Mutating an antibody Fv against an N-acetylmuramoyl-L-alanine amidase

The target is an N-acetylmuramoyl-L-alanine amidase from Enterobacteriaceae, a cell wall-cleaving enzyme, or possibly one domain of it. The site is mostly helical, with adjoining loops and the C-terminal tail.

Target sequence: MPRLNRQIQALIPLAKDIIARYHIKPENVVAHADIAPQRKDDPGPLFPWQQLAQQGIGAWPDAQRVNFYLAGRAPHTPVETASLLELLARYGYDVKPDMTPREQRRVIMAFQMHFRPTLYNGEADAETQAIAEALLEKYGQD

Starting Fv: VH: QVQLQESGPGLVAPSQSLSITCTVSGFELKFRNMNWVRQPPGKGLEWLGMILRSGAVLYNSALKSRLSISKDNSKSQVFLKMNSLHTDDTARYYCARSRARGIAYWGQGTTLTVSS VL: DIVLTQSPASLSASVGETVTITCRASGNIGNLDAWYQQKQGKSPQLLVYYADNPADGVPSRFSGSGSGTQYSLKINSLQPEDFGSYYCQHSSSPQVTFGGGTKLEIK

H: and L: mark the antibody's heavy and light chains, each numbered sequentially, and unprefixed residues are the target's. All structures and outcomes here are computed from modelled interfaces, not measured. "The reference" means the best design so far, on which each variant is built.

Variant 1. L:Ser92 to Trp changes a CDR-L3 residue that only grazes Arg65 and Phe68. Binding is expected to increase relative to the starting design. The indole rests against Gln64, a contact L:Leu32 gives up, and probably covers surface that serine cannot reach. This becomes the reference.

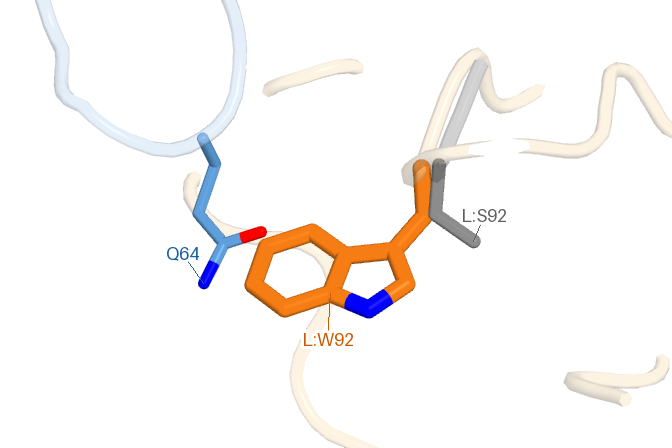
L:Ser92 to Trp beside Gln64, with the old side chain gray, the new one orange and the target's residues blue. The close-ups each come from a single predicted structure, whose polar contacts are dashed; the discussion ignores those that don't recur across predictions.

Variant 2. This combines H:Ser54 to Arg, H:Leu58 to Asn and L:Asp56 to Glu. In CDR-H2, the serine hydrogen-bonds to Arg73 and the leucine lies against Phe68 and Ala71, while the CDR-L2 aspartate has no steady contact. Computationally, the variant binds far worse than the reference. It has no reliable placement, so repulsion from Arg73 and lost hydrophobic packing are only guesses.

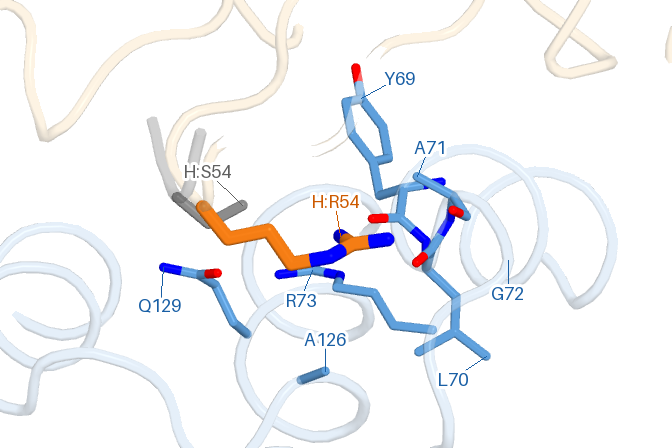
H:Ser54 to Arg, overlaid on the earlier pose near Tyr69, Arg73 and Gln129.

Variant 3. H:Ser54 to Tyr alone replaces the hydrogen-bond partner of Arg73. Per the model, affinity probably drops sharply. The binding pose is uncertain, so no contacts explain the result.

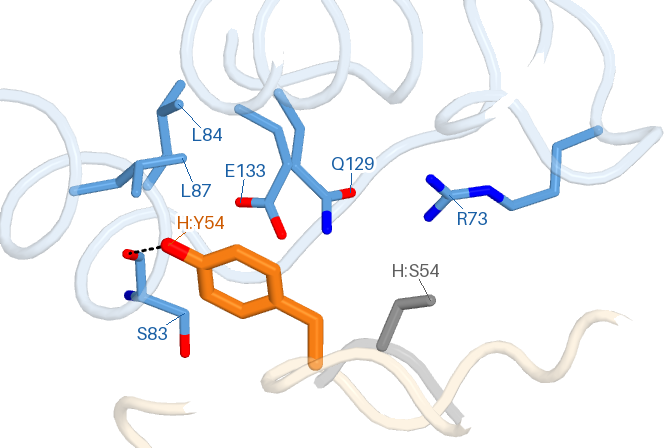
H:Ser54 to Tyr with Arg73, Leu87, Gln129 and Glu133.

Variant 4. The mutations are H:Phe31 to Leu, H:Ser54 to Leu and L:Asp56 to Ile. The CDR-H1 phenylalanine sits against Ser83 and Glu86, the serine bonds to Arg73, and the aspartate has no stable partner. Predicted binding deteriorates badly. H:Leu31 meets Arg90, H:Leu54 contacts Ser83, Leu87 and Gln129, and L:Ile56 stays uninvolved. H:Arg32 and H:Arg53 lose salt bridges to Glu86, which H:Lys30 picks up. That reshuffling may contribute, but no single cause stands out.

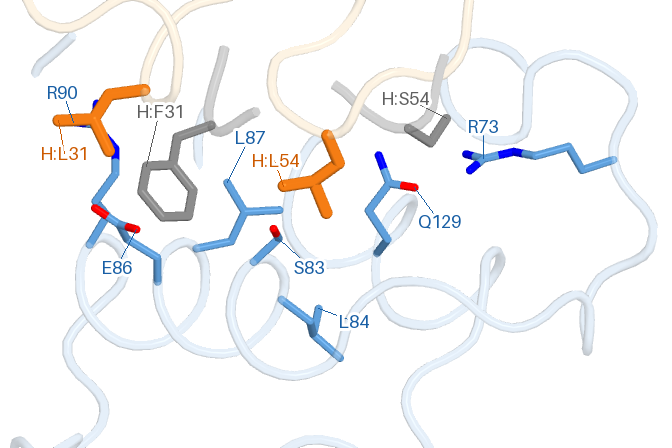
H:Ser54 to Leu and H:Phe31 to Leu with Arg73, Ser83, Glu86, Leu87 and Arg90.

Variant 5. Next come H:Phe31 to Arg, H:Ser54 to Tyr and H:Ala100 to Arg. The old residues touch Ser83 and Glu86, Arg73, and (from CDR-H3) Leu136, respectively. The predicted outcome is an improvement, and all three carry forward. H:Arg31 forms a salt bridge with Glu86, despite nearby Arg90. H:Tyr54 hydrogen-bonds to the Tyr69 backbone and nestles among Arg73, Leu87, Gln129 and Glu133. H:Arg100 only brushes the target, while H:Arg101 gains salt bridges to Asp62 and Glu137. Since the tyrosine fared poorly alone, it apparently depends on one or both arginine mutations.

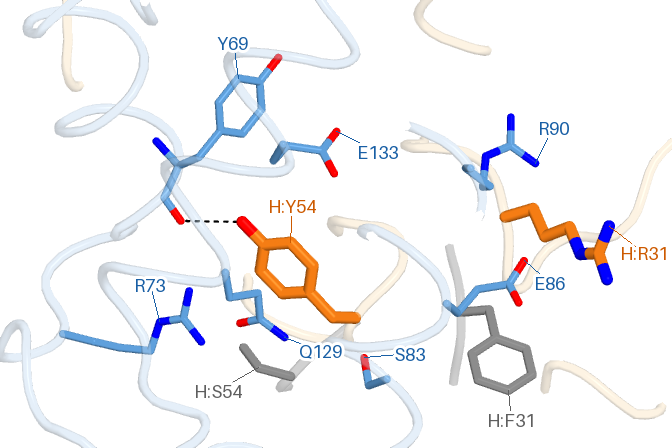
H:Ser54 to Tyr and H:Phe31 to Arg with Tyr69, Arg73, Glu86, Arg90 and Glu133.

Variant 6. H:Arg31 to Glu, H:Leu52 to Gln and H:Tyr54 to Glu alter the Glu86 salt bridge partner and two CDR-H2 residues that contact Tyr69. The model says the interface weakens greatly. No trustworthy pose emerges. Plausibly, the new carboxylates are repelled by Glu86 and Glu133 while nonpolar packing is lost. The reference stays.

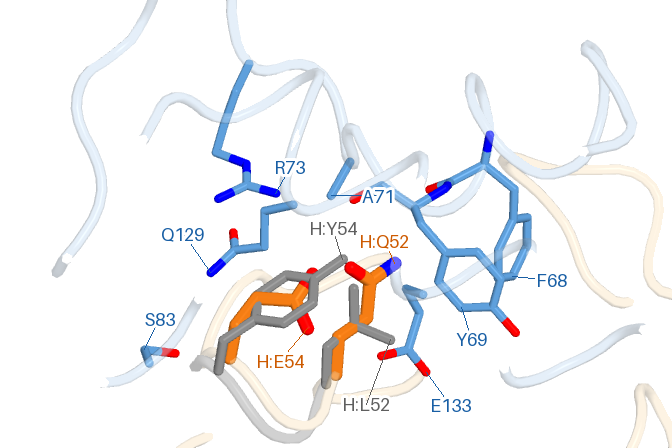
H:Tyr54 to Glu and H:Leu52 to Gln, overlaid on the earlier pose near Tyr69, Arg73 and Glu133.

Variant 7. This one has H:Arg31 to Tyr, H:Met50 to Ile and H:Ala56 to Asp. The arginine pairs with Glu86, and in CDR-H2 the methionine contacts Phe68 and the alanine skims Ala71 and Arg73. Binding is expected to fall well below the reference. H:Tyr31 touches Glu86 without the charge pairing, H:Ile50 still meets Phe68, and H:Asp56 gains a salt bridge to Arg73. Losing the Glu86 pair may outweigh that gain, though none of the mutations is isolated.

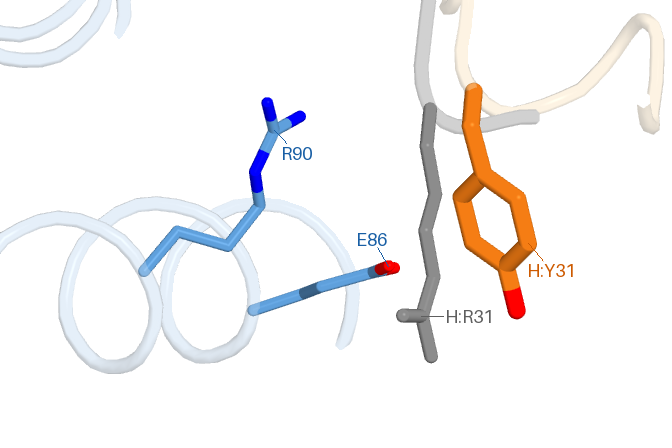
H:Arg31 to Tyr beside Glu86 and Arg90.

Variant 8. Here the changes are H:Asn33 to His, H:Arg101 to Lys and L:Leu32 to Phe. The CDR-H1 asparagine hydrogen-bonds to Glu133. The arginine pairs with Asp62 and Glu137 but sits near Arg65, which the CDR-L1 leucine touches. Computationally, this binds better than the reference and replaces it. H:His33 keeps the hydrogen bond and adds packing on Tyr69 and Glu133. H:Lys101 retains only contact with Glu137, and L:Phe32 spans Arg65 and Glu137. Fuller packing and less repulsion from Arg65 may together outweigh the lost salt bridges.

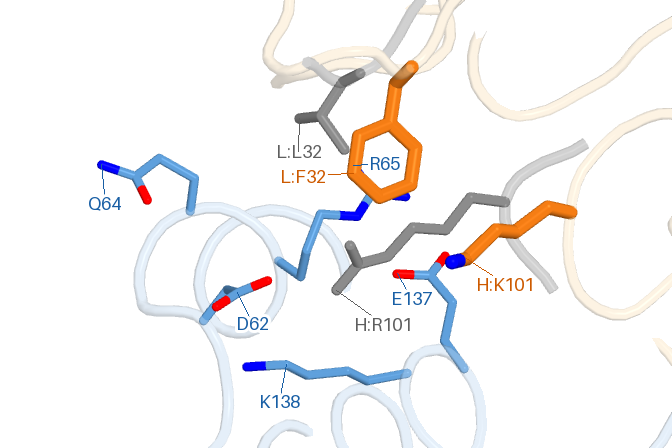
H:Arg101 to Lys and L:Leu32 to Phe with Asp62, Arg65, Glu137 and Lys138.

Variant 9. L:Phe32 to Thr replaces the ring lying against Arg65 and Glu137. Per the model, this probably lowers affinity a great deal. Threonine hardly reaches Arg65, and H:Arg100 loses packing on Glu137 and Gly140. The likely reason is that a broad side chain is needed to cover the aliphatic stems of Arg65 and Glu137.

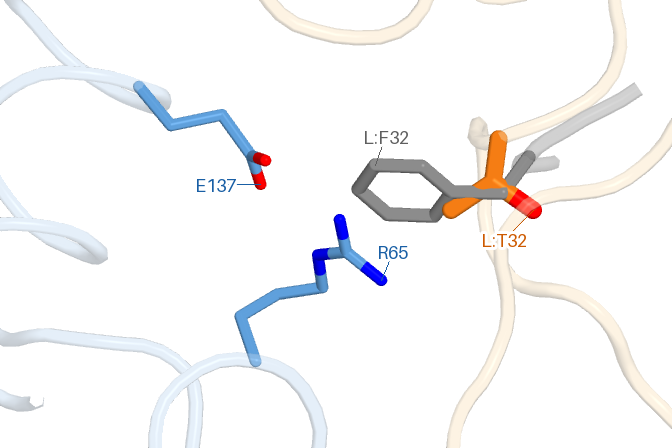
L:Phe32 to Thr beside Arg65 and Glu137.

Variant 10. H:Arg100 to Lys changes a residue that now hydrogen-bonds to the Glu137 and Gly140 backbones and forms a salt bridge with Asp142. Predicted binding holds steady. Lysine merely rests against Asp142, and H:Arg99 also loses its salt bridge there. Those bonds seem to add little, perhaps because the tail is exposed and mobile. The reference keeps arginine.

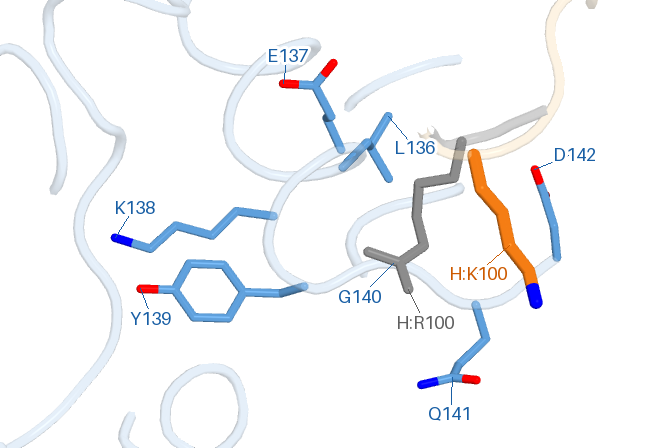
H:Arg100 to Lys with Glu137, Gly140 and Asp142.

Variant 11. This makes H:His33 to Asn, H:Arg53 to Met and L:Trp92 to Tyr. The histidine contacts Tyr69 and Glu133, the CDR-H2 arginine touches Leu87 and pairs with Glu133, and the tryptophan covers Gln64 and Arg65. The predicted result is a steep decline. H:Asn33 keeps only the Glu133 hydrogen bond, H:Met53 meets Glu133 without a charge, and L:Tyr92 retains only Gln64. Losses at several places probably add up.

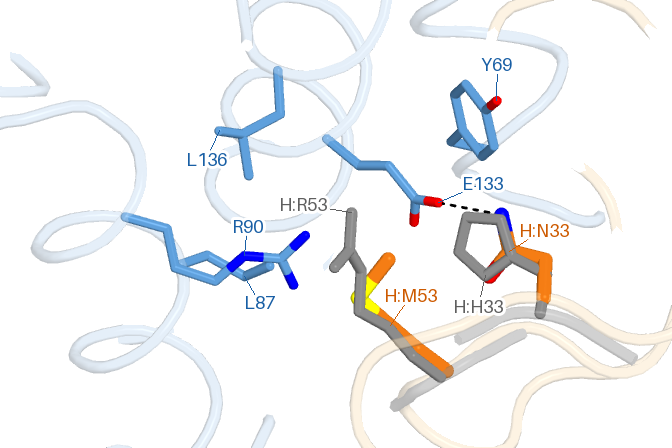
H:Arg53 to Met and H:His33 to Asn with Tyr69, Leu87, Arg90 and Glu133.

Variant 12. H:Leu58 to Ile swaps the side chain against Phe68 and Ala71 for its isomer. The model leaves the interface about as strong as before. Isoleucine makes the same contacts, suggesting that this hydrophobic patch accepts either shape. Leucine stays.

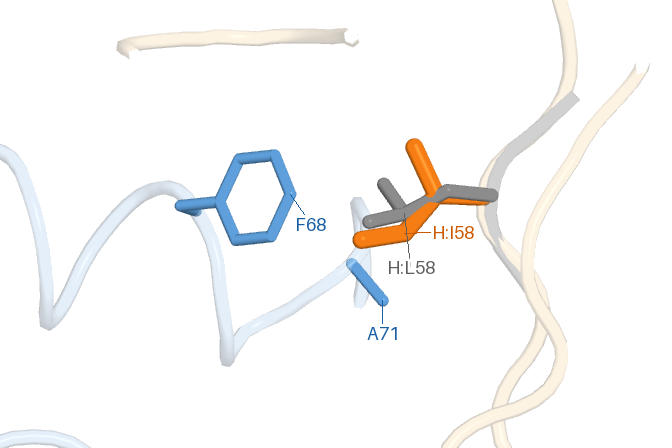
H:Leu58 to Ile beside Phe68 and Ala71.

Variant 13. H:Arg100 to His revisits the residue bonded to Glu137, Gly140 and Asp142. Binding is expected to stay level with the reference, which is retained. Histidine touches Asp142 and makes a backbone hydrogen bond with it. Since histidine is mostly neutral, a full positive charge seems unnecessary here.

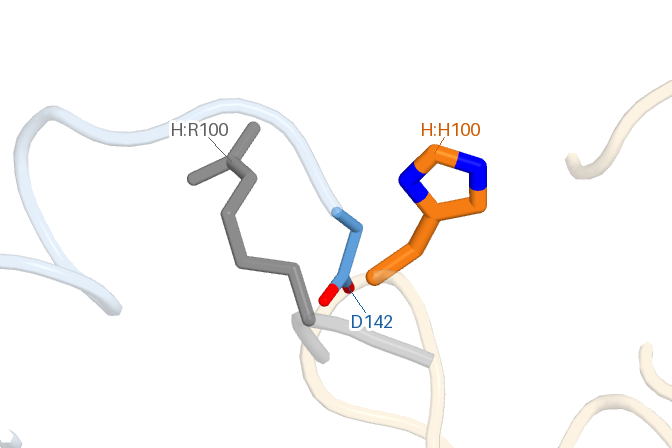
H:Arg100 to His beside Asp142, with the old binder overlaid on the new pose.

Variant 14. L:Phe32 to Asn puts an amide where the ring meets Arg65 and Glu137. Computationally, it binds much worse than the reference. Asparagine makes only glancing contact with Arg65, and L:Trp92 loses its packing there too. As with threonine, a small polar group appears unable to replace the ring's surface.

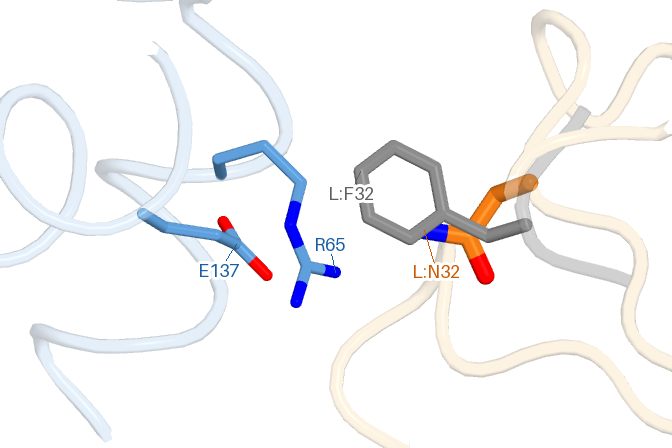
L:Phe32 to Asn beside Arg65 and Glu137.

Variant 15. This combines H:Ala56 to Pro, H:Val57 to Thr and L:Phe32 to Val. The alanine contacts Arg73, its neighbor grazes Ala71, and the phenylalanine spans Arg65 and Glu137. Per the model, affinity probably falls a long way. H:Pro56 and H:Thr57 keep similar contacts, but L:Val32 has no steady partner. Given the other small replacements at L:32, losing the ring is the leading suspect, though proline could also strain CDR-H2.

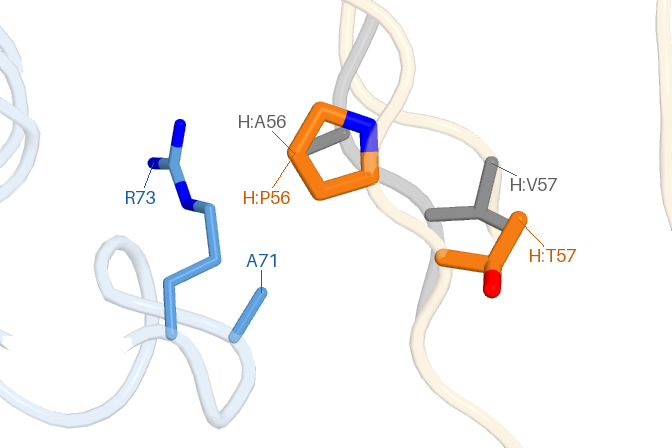
H:Ala56 to Pro and H:Val57 to Thr beside Ala71 and Arg73.

The best design overall is variant 8, which also carries the mutations of variants 1 and 5. It is predicted to bind far better than the start, with a confidently modelled interface.

Final Fv: VH: QVQLQESGPGLVAPSQSLSITCTVSGFELKRRHMNWVRQPPGKGLEWLGMILRYGAVLYNSALKSRLSISKDNSKSQVFLKMNSLHTDDTARYYCARSRRKGIAYWGQGTTLTVSS VL: DIVLTQSPASLSASVGETVTITCRASGNIGNFDAWYQQKQGKSPQLLVYYADNPADGVPSRFSGSGSGTQYSLKINSLQPEDFGSYYCQHSWSPQVTFGGGTKLEIK

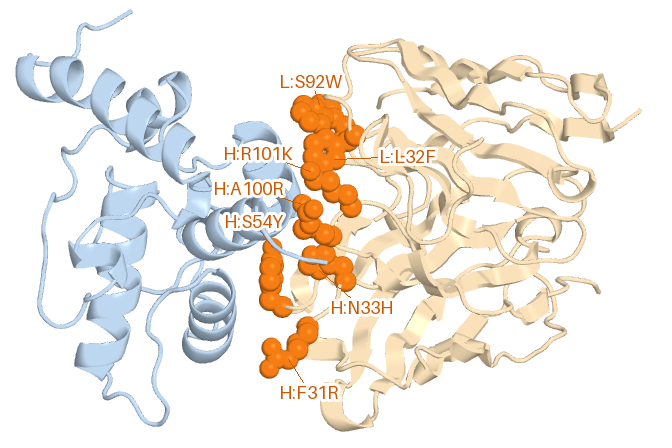
The final complex, with the target pale blue, the binder pale orange and side chains that differ from the start as orange spheres.

The predictions favor large aromatics over the target's long polar side chains: Phe at L:32 across Arg65 and Glu137, and Trp at L:92 against Gln64 and Arg65. They also favor keeping hydrophobic cover on Phe68, Tyr69 and Ala71, supplied by H:Met50, H:Leu52, L:Val96 and either Leu or Ile at H:58.

Along Glu86 and Glu133, the best modelled arrangement uses Arg at H:31 and H:53, His at H:33 and Tyr at H:54. The evidence for these comes from combinations, and the tyrosine is unfavorable on its own. H:100, by the tail, is more forgiving and accepts Arg, Lys or His.

The clearest thing to avoid is a small side chain at L:32. More tentatively, the predictions disfavor acidic residues facing Glu86 and Glu133, removing the positive charges that pair with them, and polar replacements on the hydrophobic patch.